Reading a minibinder's interface with a hemerythrin domain

An aspartate on one of the target's helices stands out in this site: it accepts both a hydrogen bond and a salt bridge from the starting binder, whose other contacts are made by packing. The target is a hemerythrin HHE cation binding domain-containing protein from Nitrosomonas, and the binder is a 92-residue minibinder. All structures and outcomes here are computed predictions, judged at the interface, and none was measured.

Target sequence: MKRHKSLYPLSHDHHHALVQAKNLRIAAKNADDKETLRQVAMQTITYWSNDLCAHFRQEEVILLPVFARHTTADHPEIVETLRQHDDIRAAVDQLKNDLEQAANLAVASQTLADQLSQHIRYEEQRLFPLLQEVLPEEALWEIHHRLTTAQGANH

Starting binder: AGPLLRRLRKKLNRIAAEADALLAGDPTEAELQKMLAYVEKFLGKIQRVAADLEAAGAPEKYLDFAGEIINLTKYYQVKHKYRIHKVRAANQ

Computed backbone of the complex, before any changes:
């Protein structure tokens, strides 16, 4: 199934998120290079703060409510998306904590990298195809309109 | 129609502040169910207003504004249902 153009802003974010997750995973696997791991972990936290957190908020405030209006507010895929978002927020918090405590970063970095990459694949391979199947064309373009009209709310 | 929708948006802002405060803490299922009922009552009200505006042929800008209010109200409905799910799972 071809990605519907209304979802391109979100899928564009996903590409960058996968690159960041890959970089973090590589650094975590080479944890003996502690300075490189620390720098990539800090870069990941900066990326979260500047971009990915807002991306999750757009999904939670725009995407999921539109889907809920055409299905149910407690649809299993809504619940799963929110659970994965919570897990990633917790993993980010743990990595921040380890950075602040000058603790070993390898486990928290690996956890965040794995959870983030798995979540992005879940959205691209499960959630977005489901949205395209279930939502009428008008609802998909409603999502796009809200994403592009909320410029200040985006960042 | 503009003044009515602005009043409803202000009401939603107050509901949202209460909901955000509740969700930021450690609410019980009973507290979540009470807030959810309040959110769903408001959702019904704004959905009725939107339907009346559409039936009356209101300009698209008012239908869009009502839709924004509905969407944000639905966000809070989703958040409370999810948090109830979490509380129930934790109490297993």
């Amino acid at each position: 199934m071809k990605r519907h153009k209304s979802l391109y802003p979100l899928s564009h974010d996903h590409h960058h998120a996968l690159v960041q997750a890959k970089n973090l995973r590589i650094a975590a696997k080479n944890a003996d290079d502690k300075e490189t791991l620390r720098q990539v972990a800090m870069q990941t936290i900066t990326y979260w703060s500047n971009d990915l957190c807002a991306h999750f908020r757009q999904e939670e405030v725009i995407l999921l409510p539109v889907f809920a209006r055409h299905t149910t507010a407690d649809h299993p895929e809504i619940v799963e998306t929110l659970r994965q978002h919570d897990d990633i927020r917790a993993a980010v918090d743990q990595l921040k904590n380890d950075l602040e405590q000058a603790a070993n970063l390898a486990v928290a970095s690996q956890t965040l990298a794995d959870q983030l990459s798995q979540h992005i694949r879940y959205e691209e391979q499960r959630l977005f195809p489901l949205l395209q199947e279930v939502l009428p064309e008008e609802a998909l373009w409603e999502i796009h309109h809200r994403l592009t009209t909320a410029q200040g709310a985006n960042h | 129609a503009g003044p009515l929708l602005r009043r409803l948006r202000k009401k939603l802002n107050r509901i949202a502040a209460e909901a955000d405060a509740l969700l930021a803490g450690d609410p019980t299922e009973a507290e979540l169910q009470k807030m959810l009922a309040y959110v769903e009552k408001f959702l019904g009200k704004i959905q009725r207003v939107a339907a009346d505006l559409e039936a009356a042929g209101a300009p698209e800008k008012y239908l869009d504004f009502a839709g924004e209010i509905i969407n944000l109200t639905k966000y809070y409905q989703v958040k409370h249902k999810y948090r109830i799910h979490k509380v129930r799972a934790a109490n297993q």

The binder engages through its third helix. Its Y82 hydrogen-bonds to that aspartate, target D86, and lies against target V79, L82 and R83, while its K86 supplies the salt bridge. Binder Q77, V78 and K81 gather around target A73, and binder I70 and K74 rest on target R69. Every substitution is made in the binder and compared with the running best, initially this starting design.

In terms of binding the target, V78->I is predicted to make the binder far inferior to the running best. Valine rests on target A73, and isoleucine, one carbon larger, also reaches target D74. The binder docks differently, however, so the added contact is not simply a bonus on top of the old interface.

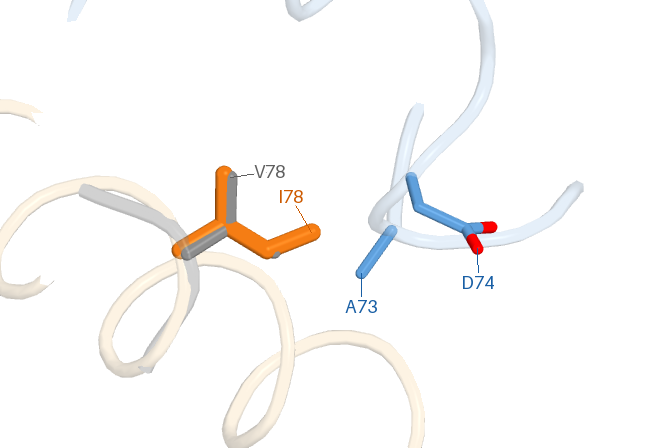
V78->I beside target A73 and D74, with the old binder laid onto the new pose, the old side chain gray, the new one orange and target residues blue. Each close-up shows one of several predicted models, with close polar atoms joined by dashes; the text goes by what most predictions agree on, which may be fewer bonds.

Once N71->D is introduced, the modelled interaction weakens sharply. Asparagine only grazes target P65, V66, R69 and R146, whereas aspartate forms salt bridges with both arginines. Binder I70 meanwhile loses its packing on R69, which suggests that the new charge pairs do not repay what they disturb.

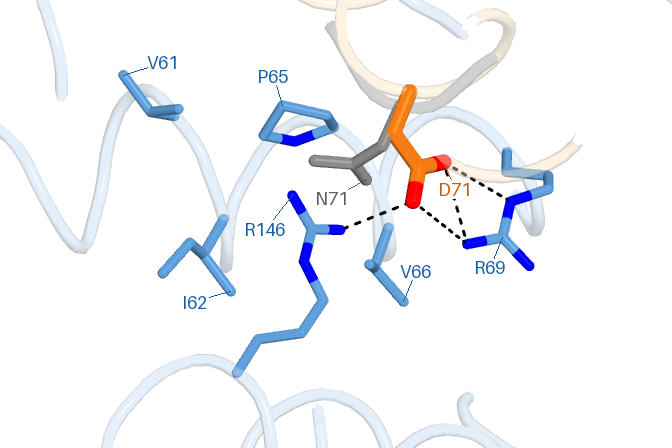
N71->D among target P65, V66, R69 and R146.

Incorporating Q77->V is expected to reduce affinity greatly. Glutamine lies against target A73, but the valine variant cannot be placed reliably on the target. A shorter, beta-branched side chain may offer less reach and suit the helix poorly.

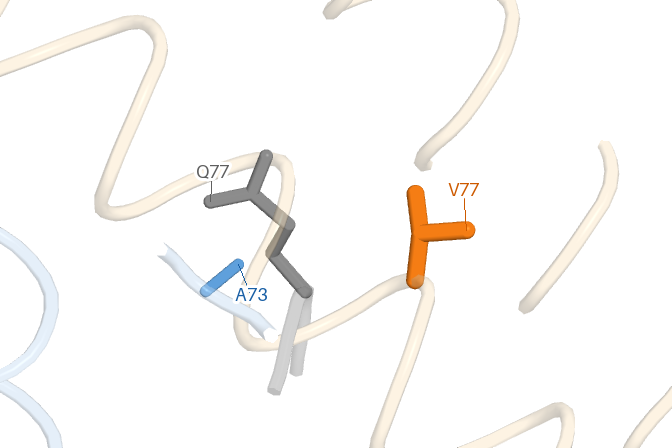
Q77->V beside target A73.

At a glance, N71->E + V78->M seems to hurt predicted binding badly. The pair adds a negative charge at a lightly touching position and lengthens the side chain that meets target A73. No dependable binding arrangement emerges, and neither substitution can be blamed alone.

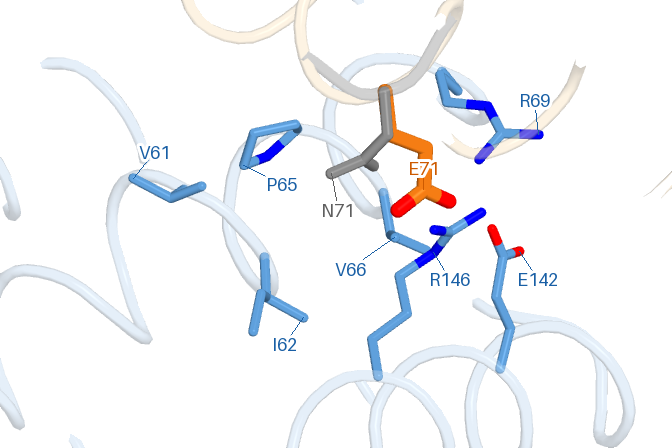
N71->E near target R69, E142 and R146, with the variant laid onto the earlier pose.

Assuming the binder acquires E68->K, the complex is predicted to be much less stable. Glutamate brushes target R146, while lysine lies against target R69 in an altered pose. A positive charge may be unwelcome near these arginines.

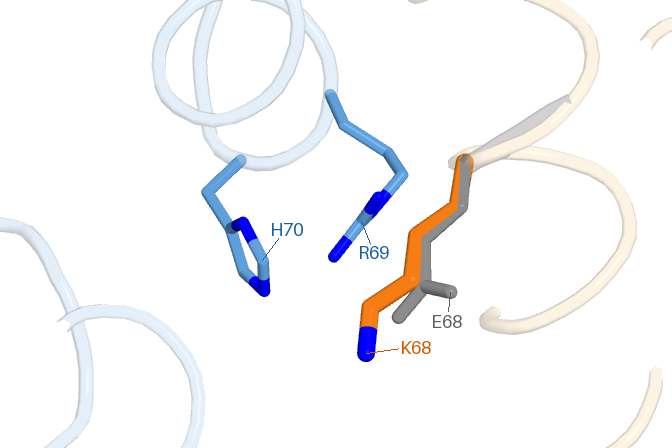
E68->K near target R69 and H70, with the old binder laid onto the new pose.

For predicted binding, N71->Y + V78->Y leaves the binder inferior to the running best. In a changed pose, binder Y71 replaces glancing contacts with a hydrogen bond to the backbone of target E60 and packing against target L64, P65, A68, A73 and I78. Binder position 78 leaves target A73 to hydrogen-bond with target D86. These attractive-looking contacts do not explain the loss.

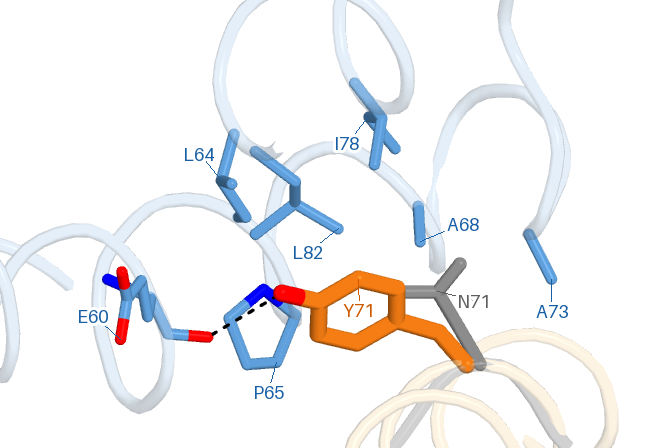
N71->Y among target E60, L64, P65 and I78, with the old binder laid onto the new pose.

With Y75->H + Q77->L in place, the computed interaction becomes far weaker. The tyrosine covers target E60 and V61, and the glutamine meets target A73, but their replacements have no trustworthy placement. Losing either contact could contribute.

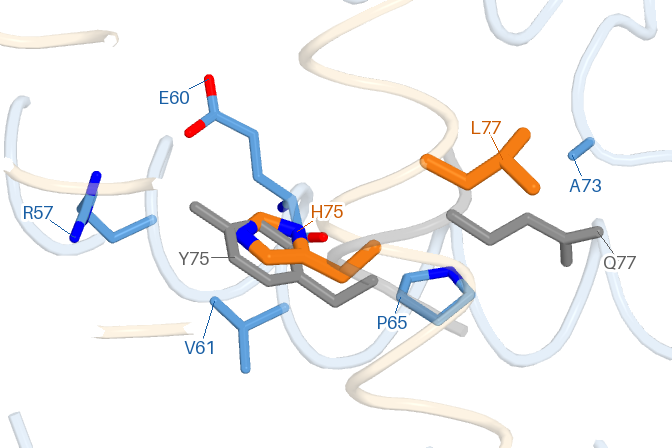
Y75->H + Q77->L with target R57, E60, V61, P65 and A73.

Incorporating N71->G is predicted to lower affinity steeply. Glycine keeps only a faint touch on target P65, and binder I70 again parts from target R69. Asparagine may support the local geometry more than its light contacts imply, and glycine may also loosen the helix.

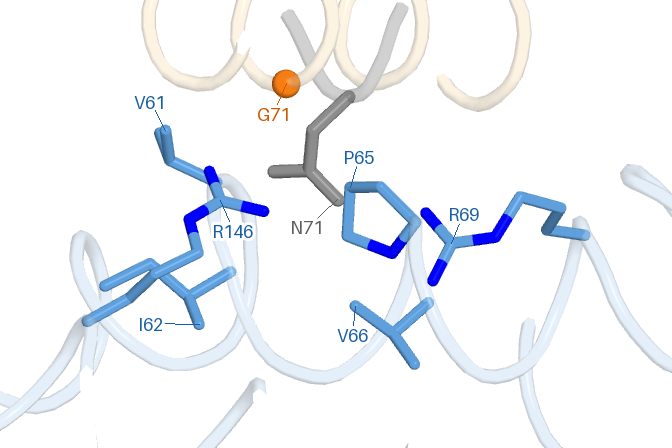
N71->G near target P65, V66, R69 and R146.

G67->K seems, in the model, to hurt binding severely. Glycine sits just within reach of target R146, whereas lysine finds no lasting partner and the binder shifts. Added bulk or charge near the arginine could be responsible.

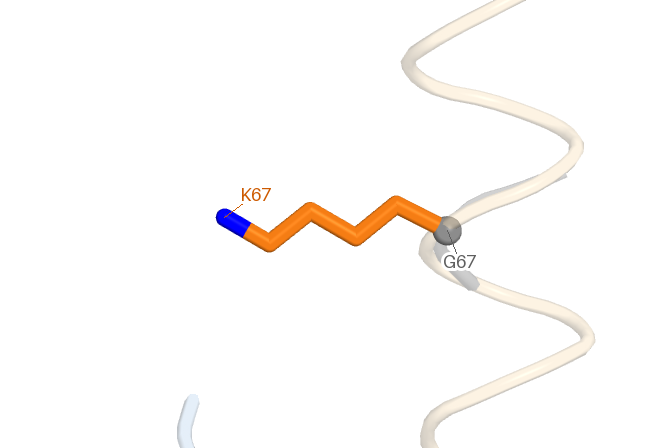
G67->K with the old binder laid onto the new pose and no target residue close enough to draw.

If the binder acquires H85->E, the complex is expected to be far less stable. Histidine leans on target V79, while glutamate holds no consistent contact and the pose changes. A ring probably suits that nonpolar neighbor better than a carboxylate, which prefers water.

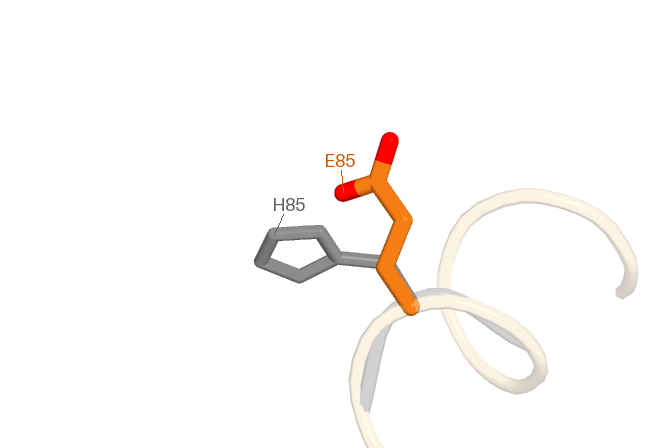
H85->E with the old binder laid onto the new pose and no target residue near enough to show.

As a partner for the target, the E68->Q variant is predicted to be inferior to the running best. Like lysine, glutamine trades a light touch on target R146 for packing on target R69 in a different pose, though the penalty is smaller. Removing the negative charge costs something and reversing it costs more, which suggests a useful attraction to the arginines.

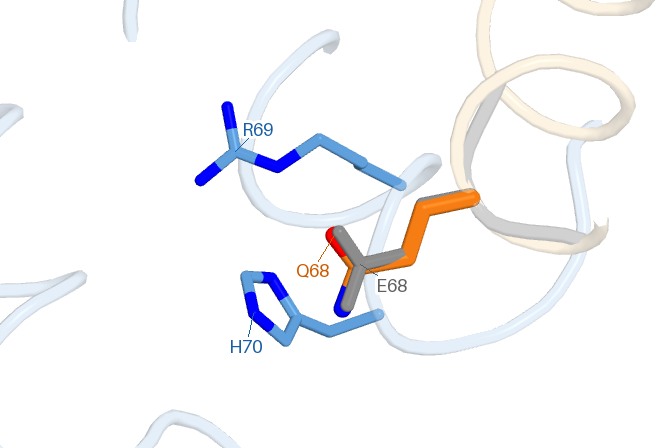
E68->Q near target R69 and H70, with the old binder laid onto the new pose.

Once N71->D + H80->L is introduced, the predicted interaction weakens greatly. Binder N71 only skims the target and H80 has no stable contact, yet the variant yields no reliable pose. The aspartate is already harmful alone, and leucine does not rescue it.

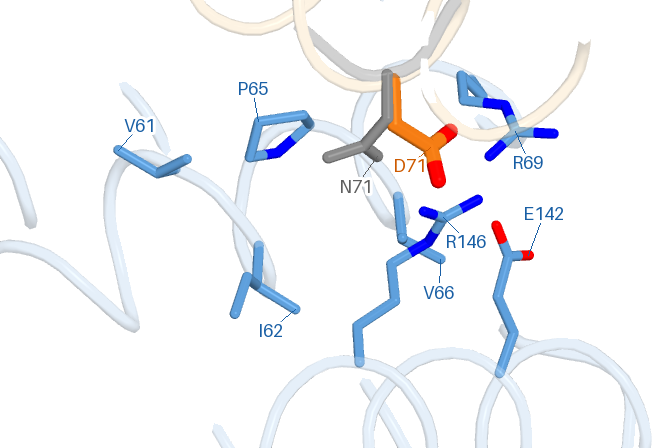
N71->D near target R69, E142 and R146, with the variant laid onto the earlier pose.

Incorporating K81->H is expected to boost affinity greatly, and this variant becomes the running best. Histidine meets the same target residues as lysine, A73 and D74, while binder I70 loses its contact with target R69. A compact ring may fit better than a flexible chain, but the contacts alone do not explain the gain.

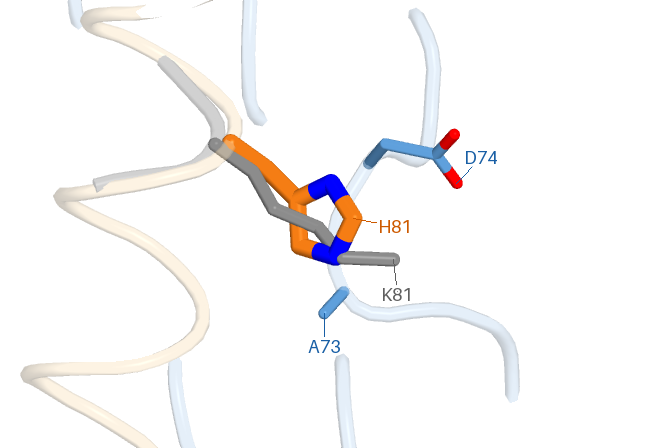
K81->H beside target A73 and D74.

On a first look, G67->Y + N71->M seems to hurt computed binding heavily. In the running best, the backbone of binder G67 hydrogen-bonds to target R146, and binder N71 to the backbone of target V61. Tyrosine finds no steady partner, and methionine lies against target P65, V66 and R146. That packing apparently cannot replace the lost hydrogen bonds.

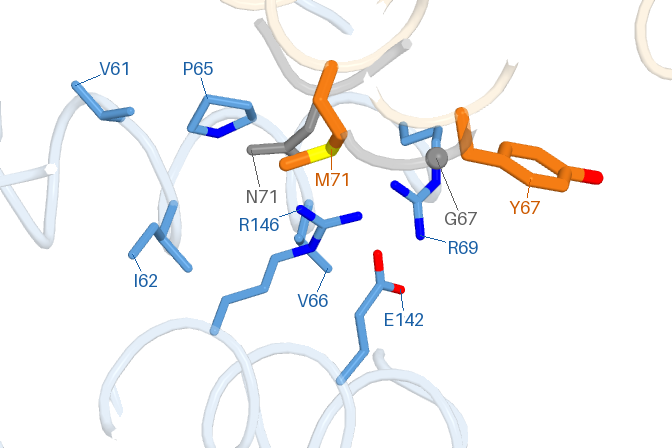
G67->Y + N71->M near target V61, P65, V66 and R146.

Assuming the binder acquires K74->G + V78->I, the complex is predicted to be more stable, and both substitutions join H81 in the running best. Lysine lies across target P65, A68 and R69, whereas glycine merely grazes P65. Position 78 extends its reach from target A73 alone to a nonpolar patch that also includes L64, P65, L82 and the target's own I78. Binder D64 gains a backbone hydrogen bond to target R146, binder I70 returns to target R69, and binder K79 takes over from binder K86 in pairing with target D86.

Recall that V78->I alone fares far worse in the starting design. Removing the lysine side chain plausibly lets the helix settle so that isoleucine reaches the patch, although H81 is now present too and glycine is never tested alone.

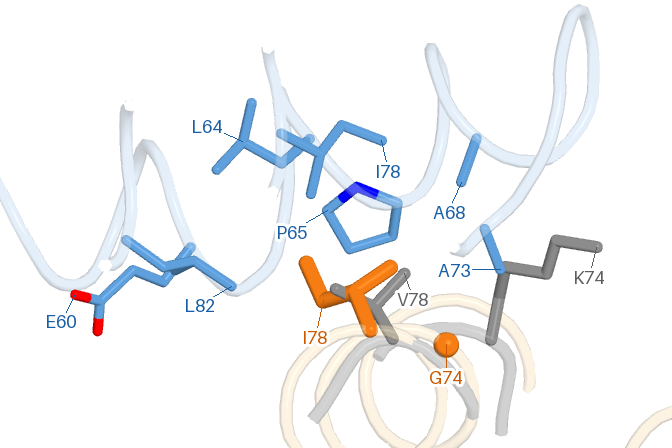
K74->G + V78->I among target L64, P65, A68, A73, I78 and L82.

In terms of predicted binding, D64->S puts the binder about on par with the running best, and it is not carried forward. The backbone hydrogen bond to target R146 persists, presumably because it depends little on the side chain.

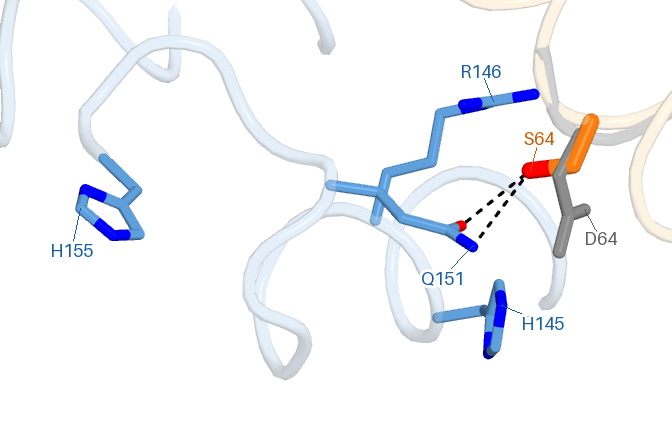
D64->S near target H145, R146, Q151 and H155.

Once G74->P is introduced, the modelled interaction weakens drastically. Proline presses on target P65 and R69, where glycine hardly touches P65, but binder D64, I70 and K79 lose their respective contacts with target R146, R69 and D86. Proline lacks the backbone hydrogen that a helix needs, so it probably distorts the binding helix.

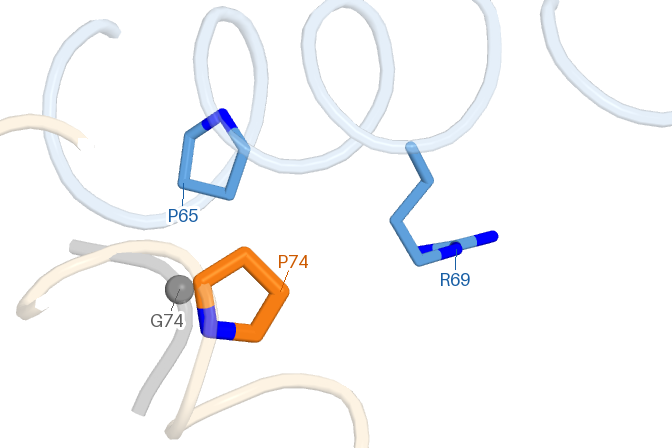
G74->P beside target P65 and R69.

The best design overall carries K74->G + V78->I + K81->H. Its interface is confidently modelled, and it is predicted to bind far better than the start.

Final binder: AGPLLRRLRKKLNRIAAEADALLAGDPTEAELQKMLAYVEKFLGKIQRVAADLEAAGAPEKYLDFAGEIINLTGYYQIKHHYRIHKVRAANQ

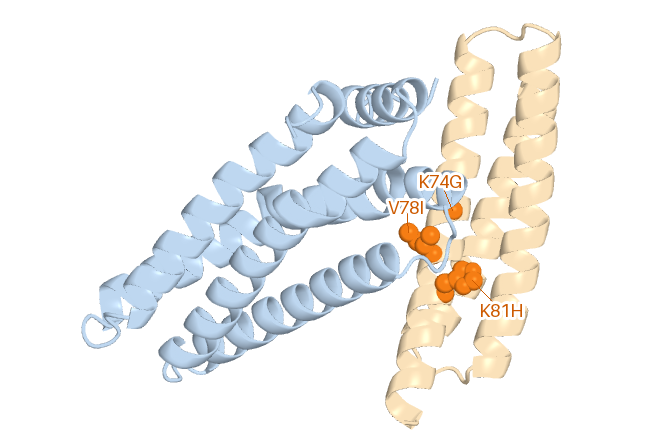
The final complex, with the target pale blue, the binder pale orange and side chains that differ from the start as orange spheres.

The predictions favor a binding helix with a nonpolar center and polar contacts on either side. At the center, binder I78, paired with glycine at 74, covers the target patch of L64, P65, A73, I78 and L82. Rings flank it: binder Y75 lies on target E60 and V61 and hydrogen-bonds to target R57, binder Y82 hydrogen-bonds to target D86, binder H81 meets target A73 and D74, and binder H85 rests on target V79. Binder I70, L72 and Q77 add packing on target R69, V61 and A73, respectively.

Among the polar positions, the models favor a negative charge at binder 68 and asparagine at binder 71, which ends up hydrogen-bonded to target R69. Binder K79 pairs with target D86, though it sits near the like charge of target R89, and binder position 64 accepts aspartate or serine. The predictions argue against proline at binder 74, valine at 77, glutamate at 85 and probably bulk at 67, and against any new local contact that comes at the expense of the rest of the helix's fit.